# Fitting a Nanobody to the Loops of an NAD(P)-Binding Protein

A site made mostly of loops poses a mixed chemical problem: its exposed backbone needs hydrogen bonds, its charges need partners, and its nonpolar side chains need cover from water. In the target here, an NAD(P)-binding domain-containing protein from Streptomyces, all three features lay close together. Every structure and binding outcome below was computed rather than measured.

Target sequence: MLALSRRPARESRAVTPLAVDARDPAAVHRALAGSASYGPADAVVLSLRTEPVDCEFLVGATRTVLDAAARLGVRVLVVGGAGALRSPGAPGLLVADDPEYVPAAIRPVALAGVAQLRACRSHPDADWVYLCPPALLEPGERTGRYLRGTDTLLTAADGRSWISAEDLAVAVLDEVEAPGRERLVTVVHAAGPRARHDPNERP

Starting nanobody: QVQLVESGGGLVQAGGSLRLSCAASGFTVRYFNMYWYRQAPGKEREWVAAIFSYGNITEYADSVKGRFTISRDNAKNTVYLQMNSLKPEDTAVYYCYVRLAQRYWGQGTQVTVSA

A model of the two together, with the target as the first chain:
Amino acid sequence: MLALSRRPARESRAVTPLAVDARDPAAVHRALAGSASYGPADAVVLSLRTEPVDCEFLVGATRTVLDAAARLGVRVLVVGGAGALRSPGAPGLLVADDPEYVPAAIRPVALAGVAQLRACRSHPDADWVYLCPPALLEPGERTGRYLRGTDTLLTAADGRSWISAEDLAVAVLDEVEAPGRERLVTVVHAAGPRARHDPNERP
Amino acid sequence: QVQLVESGGGLVQAGGSLRLSCAASGFTVRYFNMYWYRQAPGKEREWVAAIFSYGNITEYADSVKGRFTISRDNAKNTVYLQMNSLKPEDTAVYYCYVRLAQRYWGQGTQVTVSA
């Protein structure tokens, strides 16, 4: 899935999902460049999966989006997988290669995410960030709170490597609106009352 | 205060069945990958079975595949190992295992399979 993010000068950020074939360079370029109804995007969110996994498609589609975004000066936020992160307590080992996190049956899916990150890193010109969910991503509650890290799989204070889909969406938008310097970013839910961020409830 | 407590071991004749339980406290089993290991006298501890939180995927060592079934009951915060068609080679202490920030082992339960 592609989603465009744009910010009109005096309005809130608008996010528009796209039904576009990410393998089609001309279609991707046209979508990012804008239309008569919309101006050009300032960012694109790329979130791809296939069943069964197709690493060649994932990498190819990622490169197509990166190419178009680089020509148009559009930022790319890739929603990736946890497999590309380092395993906690074993920093030389990726999560994709750690049988304590990734069952053998889904190791090809995890390795496709590693290949996708490599495609991002090898791109000469694109402005990208690769945002990894934690080990588990499920529907849940939108709390607006999460913990942020870089290259290593996170666990929260309750020991879980988990985030709701709703809070992942918050983290995606935050990264679009306030990009850091890090290209590889990960998040995890903020467990417990003391880790909760509530601007209206302060000690 | 993470704790794993195994139970259900005992003496059984070859071809028999046993069901092991691992009662967990201090964490919620639903969110973690849970494992059974075993250690026979004079041998290294070996992996037996895993249940992953992702998709409830289960995996087994080749030596037990088709005979053993790992499962969990999230309401009881408990992991099970159903062991069927037991062989003398299955004689071992069976351990429940989880990895959080640290690795945690139960104290083990003895399974003895007589010929």

Numbering runs sequentially along each chain, without an antibody scheme, and residues belong to the binder unless labelled as the target's. In the starting model, N33, Y35, Y97, R99 and R103 surrounded target E100. CDR2 lay along target V102 to I106, while CDR1 reached target G159 and R160. Each candidate was made from the parent sequence, the best design up to that point.

## 1. Y31Q+S53T

In CDR1, Y31 hydrogen-bonded to target R160 and lay against target R160 and W162. In CDR2, S53 touched target L136. The Y31Q+S53T variant was predicted to bind the target better, and it became the parent sequence.

Q31 kept only the packing against target R160, T53 merely grazed target L136, and R30 lost its salt bridge to target E138. These contacts did not explain the gain, and neither mutation could be credited alone.

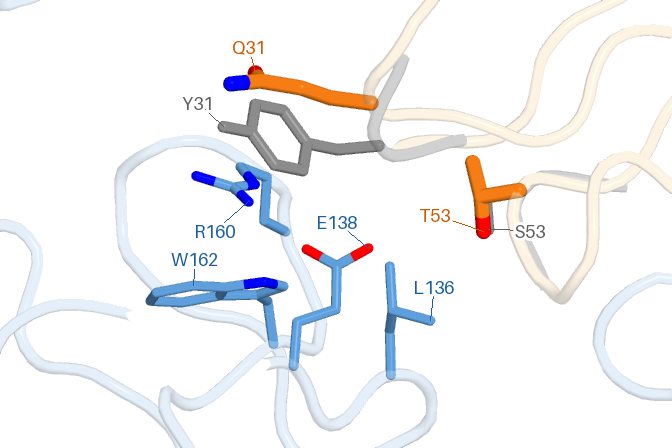
Y31Q+S53T near target L136, E138, R160 and W162, with old side chains in gray, new ones in orange and target residues in blue. In every panel, a dashed line is a polar contact in that particular model; only those that persist from model to model count as bonds in the text.

## 2. G55R

G55 in CDR2 had no lasting contact with the target. With G55R, the binder was expected to bind more strongly, and the mutation was kept.

R55 formed a salt bridge with target E51. The long, positive side chain probably helped by reaching a carboxylate that glycine could not engage.

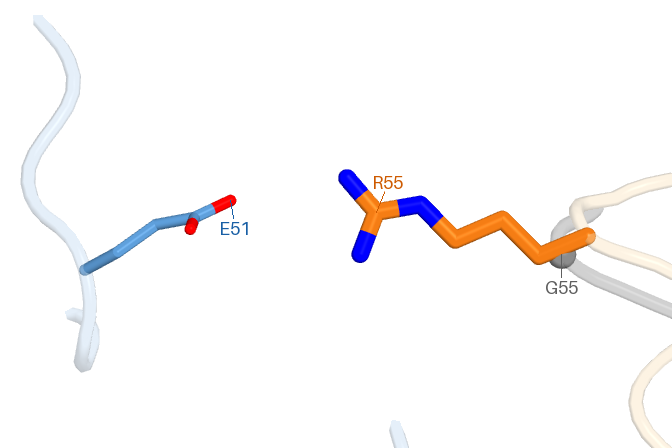
G55R beside target E51.

## 3. R30E+F52W

R30 in CDR1 now had no steady partner, while F52 in CDR2 rested on target V102 and P103. The main prediction for R30E+F52W was a greatly weakened interaction, so the parent sequence stood.

E30 found no partner either. W52 spread across target E100 to P103, and R99 gained contacts with target D98 and Y101, but Y35 lost its hydrogen bond to the backbone of target P99. The larger ring may have disturbed its neighbours, although this candidate alone could not separate the mutations.

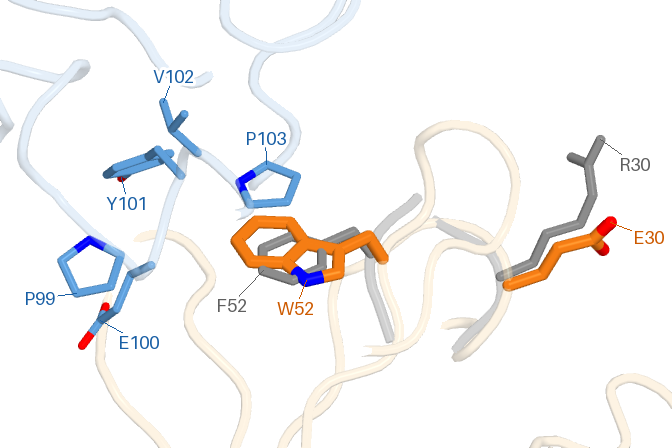
R30E+F52W with target P99 through P103.

## 4. F52W

This candidate changed only F52, the ring covering target V102 and P103. The computed consequence of F52W was severely weakened binding, and it was discarded.

W52 touched target P99 through P103, yet backbone hydrogen bonds were lost from N33 to target E100 and from Y35 to target P99. Tryptophan was therefore harmful even without R30E. Its bulk probably displaced polar groups whose bonds depend on precise distances and angles, a cost that broader contact did not repay.

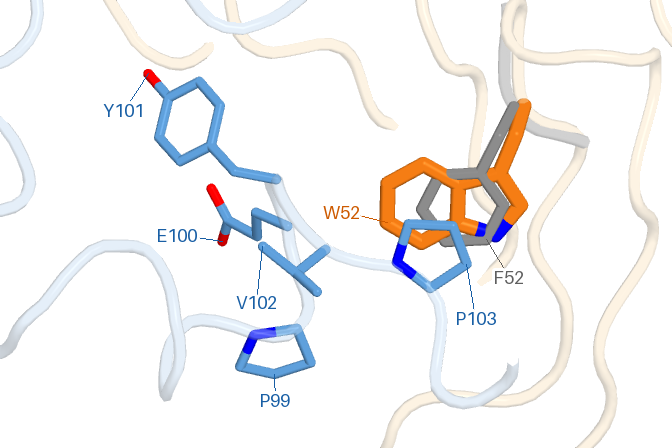
F52W with target P99 through P103.

## 5. Q31Y+T53S

Q31 lay against target R160 and T53 brushed target L136; this candidate restored both starting residues. Under Q31Y+T53S, the modelled interface became weaker, so Q31 and T53 stayed.

Y31 and S53 made much the same contacts as the residues they replaced, and R99 gained contacts with target D98 and Y101. The result agreed with the first candidate, but again the contacts offered no reason.

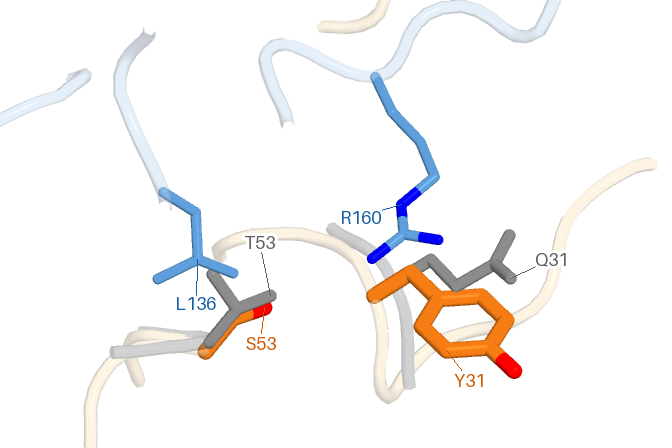
Q31Y+T53S with target L136 and R160.

## 6. Q31N+R99H

Q31 touched target R160. In CDR3, R99 formed a salt bridge with target E100 and a hydrogen bond to the backbone of target P88. The Q31N+R99H variant was predicted to bind far worse and was dropped.

N31 still touched target R160. H99 hydrogen-bonded to target E100 but lacked the salt bridge and the bond to target P88, and Y35 lost its bond to target P99. Histidine, shorter than arginine and usually neutral, was the likelier cause, though it was not tested alone.

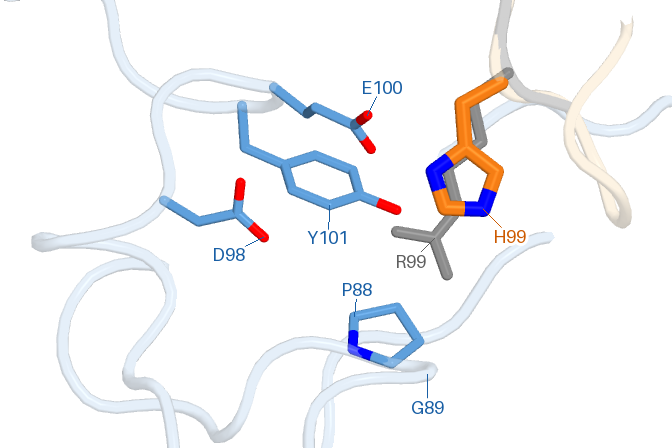
R99H with target P88, G89, D98, E100 and Y101.

## 7. Y54D

Y54 in CDR2 lay across target I106 and L136. Once mutated by Y54D, the binder was expected to bind much less strongly, and tyrosine was retained.

The variant could not be placed reliably on the target, so its contacts were unknown. A short, charged aspartate would presumably cover these aliphatic side chains poorly and be costly to remove from water.

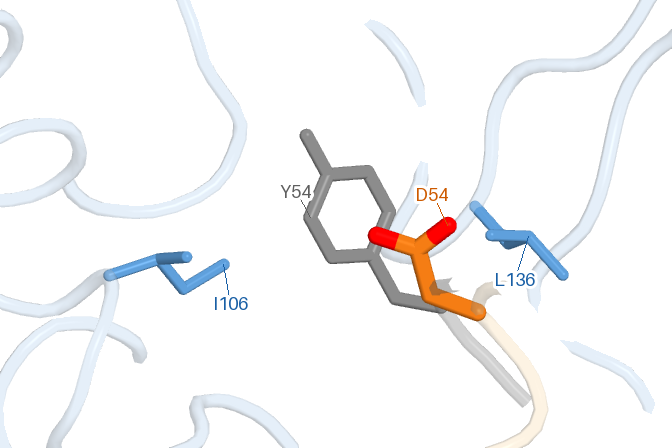
Y54D laid onto the parent's pose, with target I106 and L136.

## 8. F32N

F32 in CDR1 covered target G159 and R160. The point to note about F32N was that it sharply weakened the predicted interaction, so it was not kept.

N32 scarcely reached either residue, Y54 left target L136, and Y35 lost its bond to target P99. New polar contacts from R30 and Q31 to target E138, and from Q31 to target R160, did not compensate. A flat ring probably suited the backbone exposed at glycine and helped seat the neighbouring loops.

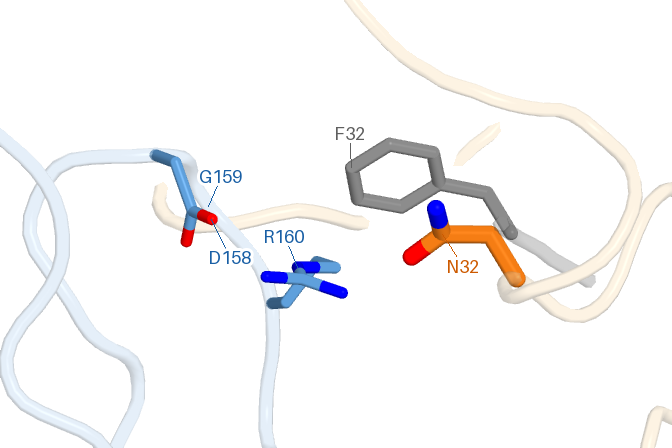
F32N with target D158, G159 and R160.

## 9. Y97F+L100P

In CDR3, Y97 touched and hydrogen-bonded to target E100, while L100 grazed target G159. The predicted consequence of Y97F+L100P was roughly preserved binding, and the parent sequence was left unchanged.

F97 kept the packing but lost the hydrogen bond, and P100 settled against target G159. Y35 also gained packing on target E100, and R99 a salt bridge to target D98. Either the tyrosine hydroxyl mattered little, or these gains offset its loss.

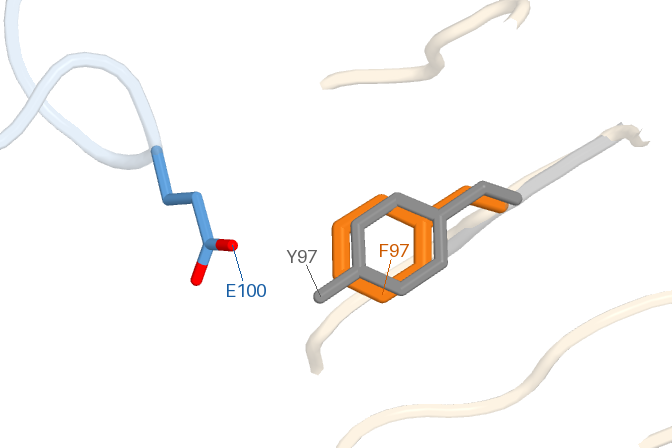
Y97F beside target E100.

## 10. N33R+F52L

N33 in CDR1 hydrogen-bonded to the backbone of target E100, and F52 covered target V102 and P103. Under N33R+F52L, the computed interface became far weaker, and both mutations were rejected.

No dependable binding arrangement emerged. Arginine may have been too long for the space beside the backbone, or leucine a poor substitute for the ring; the effects could not be separated.

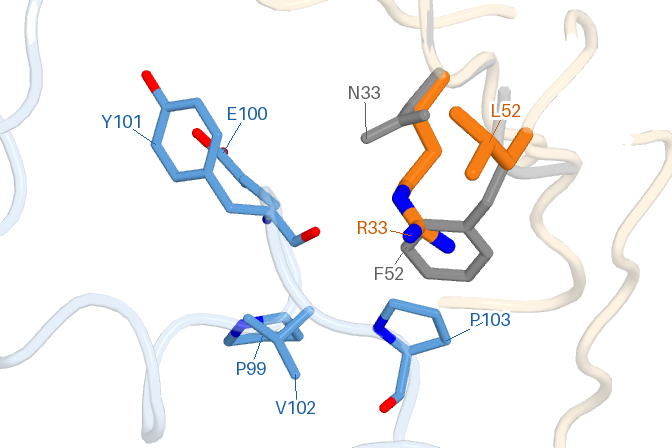
N33R+F52L laid onto the parent's pose, with target P99 through P103.

## 11. N33Y+Y35F

N33 bonded to the backbone of target E100, and nearby Y35 to that of target P99 and E100. The N33Y+Y35F variant was predicted to bind much worse and was set aside.

Its position on the target was uncertain. Phenylalanine lacks a hydroxyl, and tyrosine is much bulkier than asparagine, so together they plausibly disrupted recognition of the loop's backbone.

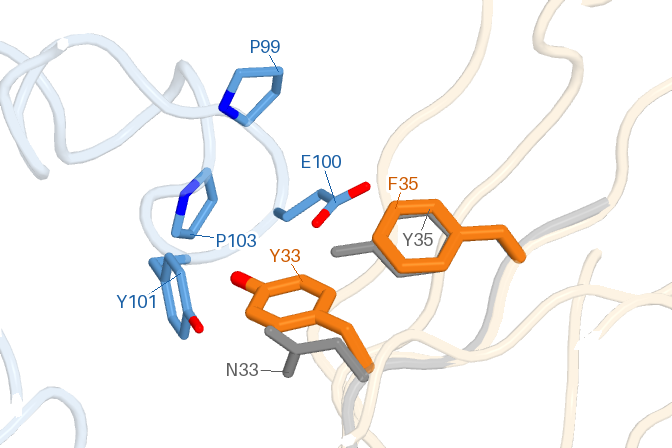
N33Y+Y35F laid onto the parent's pose, with target P99, E100, Y101 and P103.

## 12. Q31H+R55G

Q31 rested against target R160, and R55 paired with target E51. With Q31H+R55G, the binder was expected to bind less strongly, so the parent sequence remained.

H31 kept the contact with target R160, but G55 had no steady partner. Loss of the salt bridge was the simplest explanation, given the earlier gain from G55R, although histidine may have contributed.

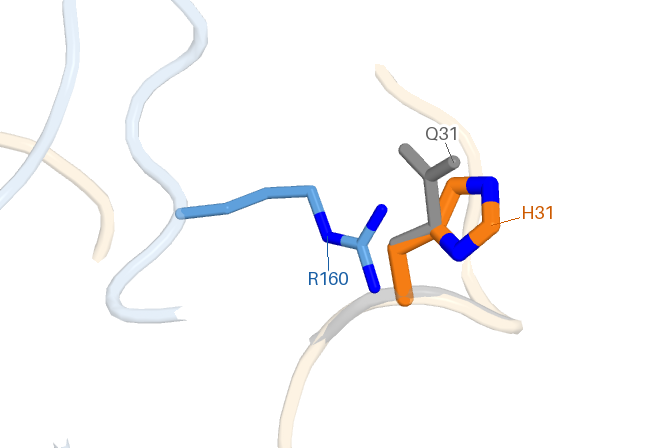
Q31H beside target R160.

## 13. T58I+L100R

T58 in CDR2 made no lasting target contact, and L100 only skimmed target G159. The key prediction for T58I+L100R was a strengthened interaction, and this candidate became the parent sequence.

R100 lay against target G159 and hydrogen-bonded to the backbone of target D158, while Y35 gained packing on target E100. Arginine offers a nonpolar stem tipped with hydrogen-bond donors, which probably suited this loop. I58 still had no steady partner, but an indirect contribution remained possible.

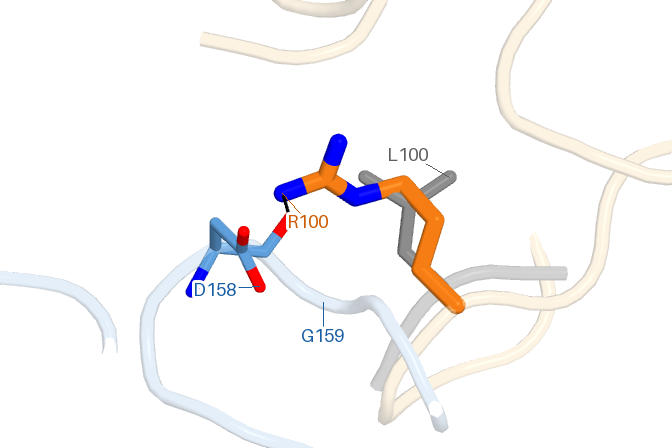
L100R with target D158 and G159.

## 14. F52I+Y97N

In this parent sequence, F52 rested on target P103, and Y97 touched and hydrogen-bonded to target E100. The modelled consequence of F52I+Y97N was greatly weakened binding, and neither mutation was kept.

The model gave no trustworthy placement. Removing both aromatic rings probably left the centre of the interface poorly filled, though the share of each was unknown.

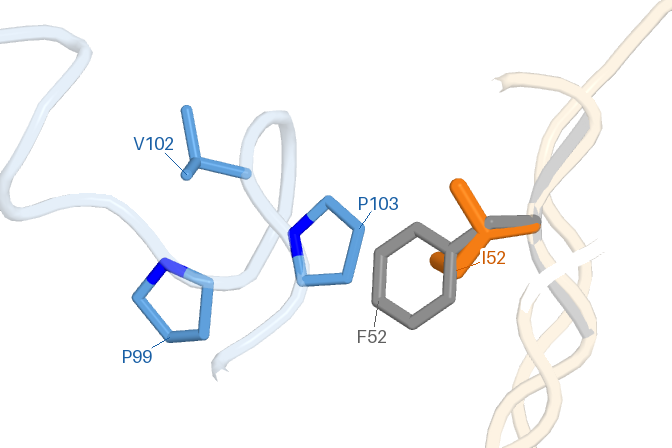
F52I laid onto the parent's pose, with target P99, V102 and P103.

## 15. T53M+R100N

T53 lightly touched target L136, while R100 engaged target G159 and the backbone of target D158. Under T53M+R100N, the predicted interface became weaker, and the parent sequence stood.

M53 made fuller contact with target L136. N100 still touched target G159 but lacked the backbone hydrogen bond, perhaps because it was too short. That loss may have outweighed the added packing, or methionine may itself have been unfavorable.

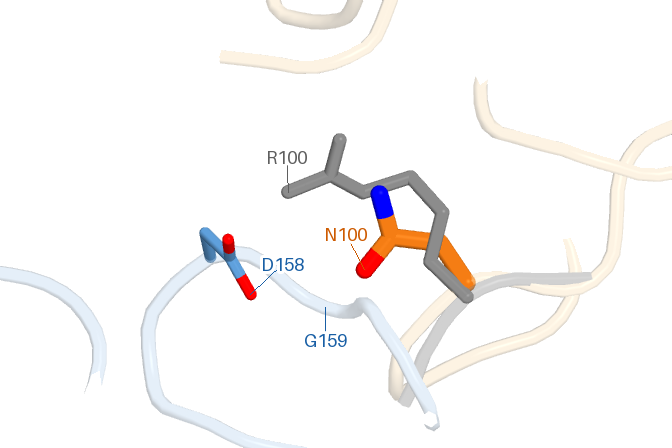
R100N with target D158 and G159.

## 16. R99M

R99 now formed salt bridges with target D98 and E100, bonded to the backbone of target P88, and lay against target E100 and Y101. The R99M variant was computed to bind far worse, so arginine stayed.

M99 kept only the packing against target E100. Methionine retains much of arginine's length without its charge or hydrogen-bond donors. The guanidinium group therefore appeared to matter, consistent with the earlier candidate containing H99.

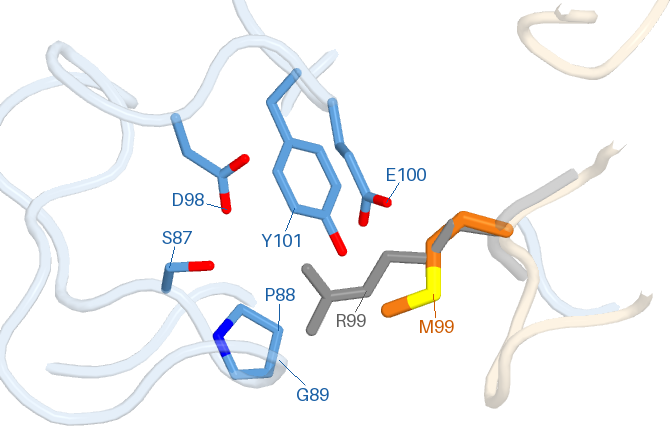
R99M with target S87, P88, G89, D98, E100 and Y101.

## 17. A101T+Q102E

In CDR3, A101 grazed target T155 and G159, while Q102 had no steady partner. With A101T+Q102E, the binder was expected to bind more strongly, and both mutations were carried forward.

T101 hydrogen-bonded to target T155, whereas E102 made no lasting contact. The added hydroxyl probably turned a marginal contact into a specific one, although an effect of the new charge could not be excluded.

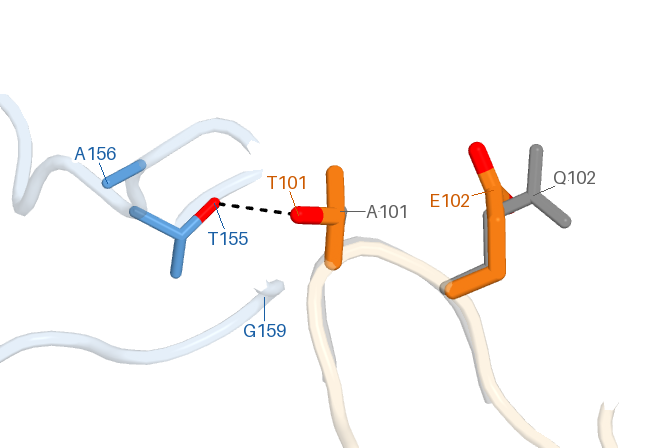
A101T+Q102E with target T155, A156 and G159.

## The resulting design

The best design overall combined Y31Q+S53T+G55R+T58I+L100R+A101T+Q102E. It was predicted to bind far better than the starting nanobody, and its interface was modelled with confidence.

Final sequence: QVQLVESGGGLVQAGGSLRLSCAASGFTVRQFNMYWYRQAPGKEREWVAAIFTYRNIIEYADSVKGRFTISRDNAKNTVYLQMNSLKPEDTAVYYCYVRRTERYWGQGTQVTVSA

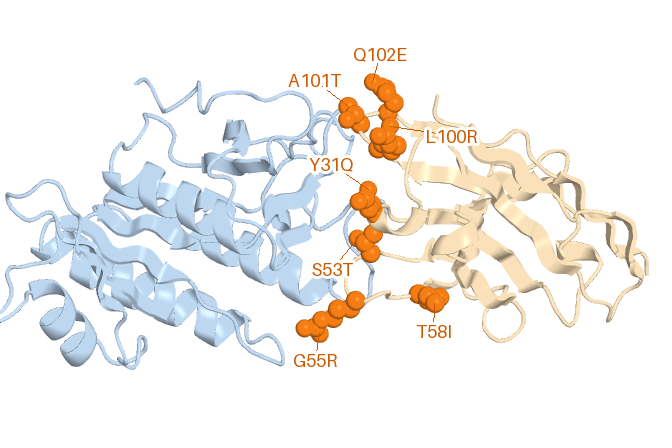
The final complex, with the target in pale blue, the binder in pale orange and side chains that differ from the start as orange spheres.

## What this target wants from a binder

The predictions favored a polar enclosure around target E100. N33 and Y35 supplied hydrogen bonds to the loop's backbone, while R99 and R103 paired with the carboxylate. The evidence was clearest for arginine at 99; R103 was never varied. Position 97 appeared to suit an aromatic ring, with phenylalanine tolerated alongside L100P.

Around this centre, the models favored aromatic side chains of matching size: F32 on target G159 and R160, F52 on target V102 and P103, and Y54 on target I106 and L136.

Predicted gains came at the edges, where R55 could reach target E51, R100 the backbone of target D158, and T101 target T155. Of these, only G55R was tested alone, and its salt bridge was not among the final model's contacts. Q31 and T53 were favored as a pair, for no evident structural reason.

The predictions argued against tryptophan at 52, small polar replacements at 32 or 54, and loss of the charge at 99. Paired mutations that enlarged residue 33 or made residue 52 aliphatic also fared very poorly. The favored binder kept its central residues intact and added polar contacts at positions that had made little or no contact before.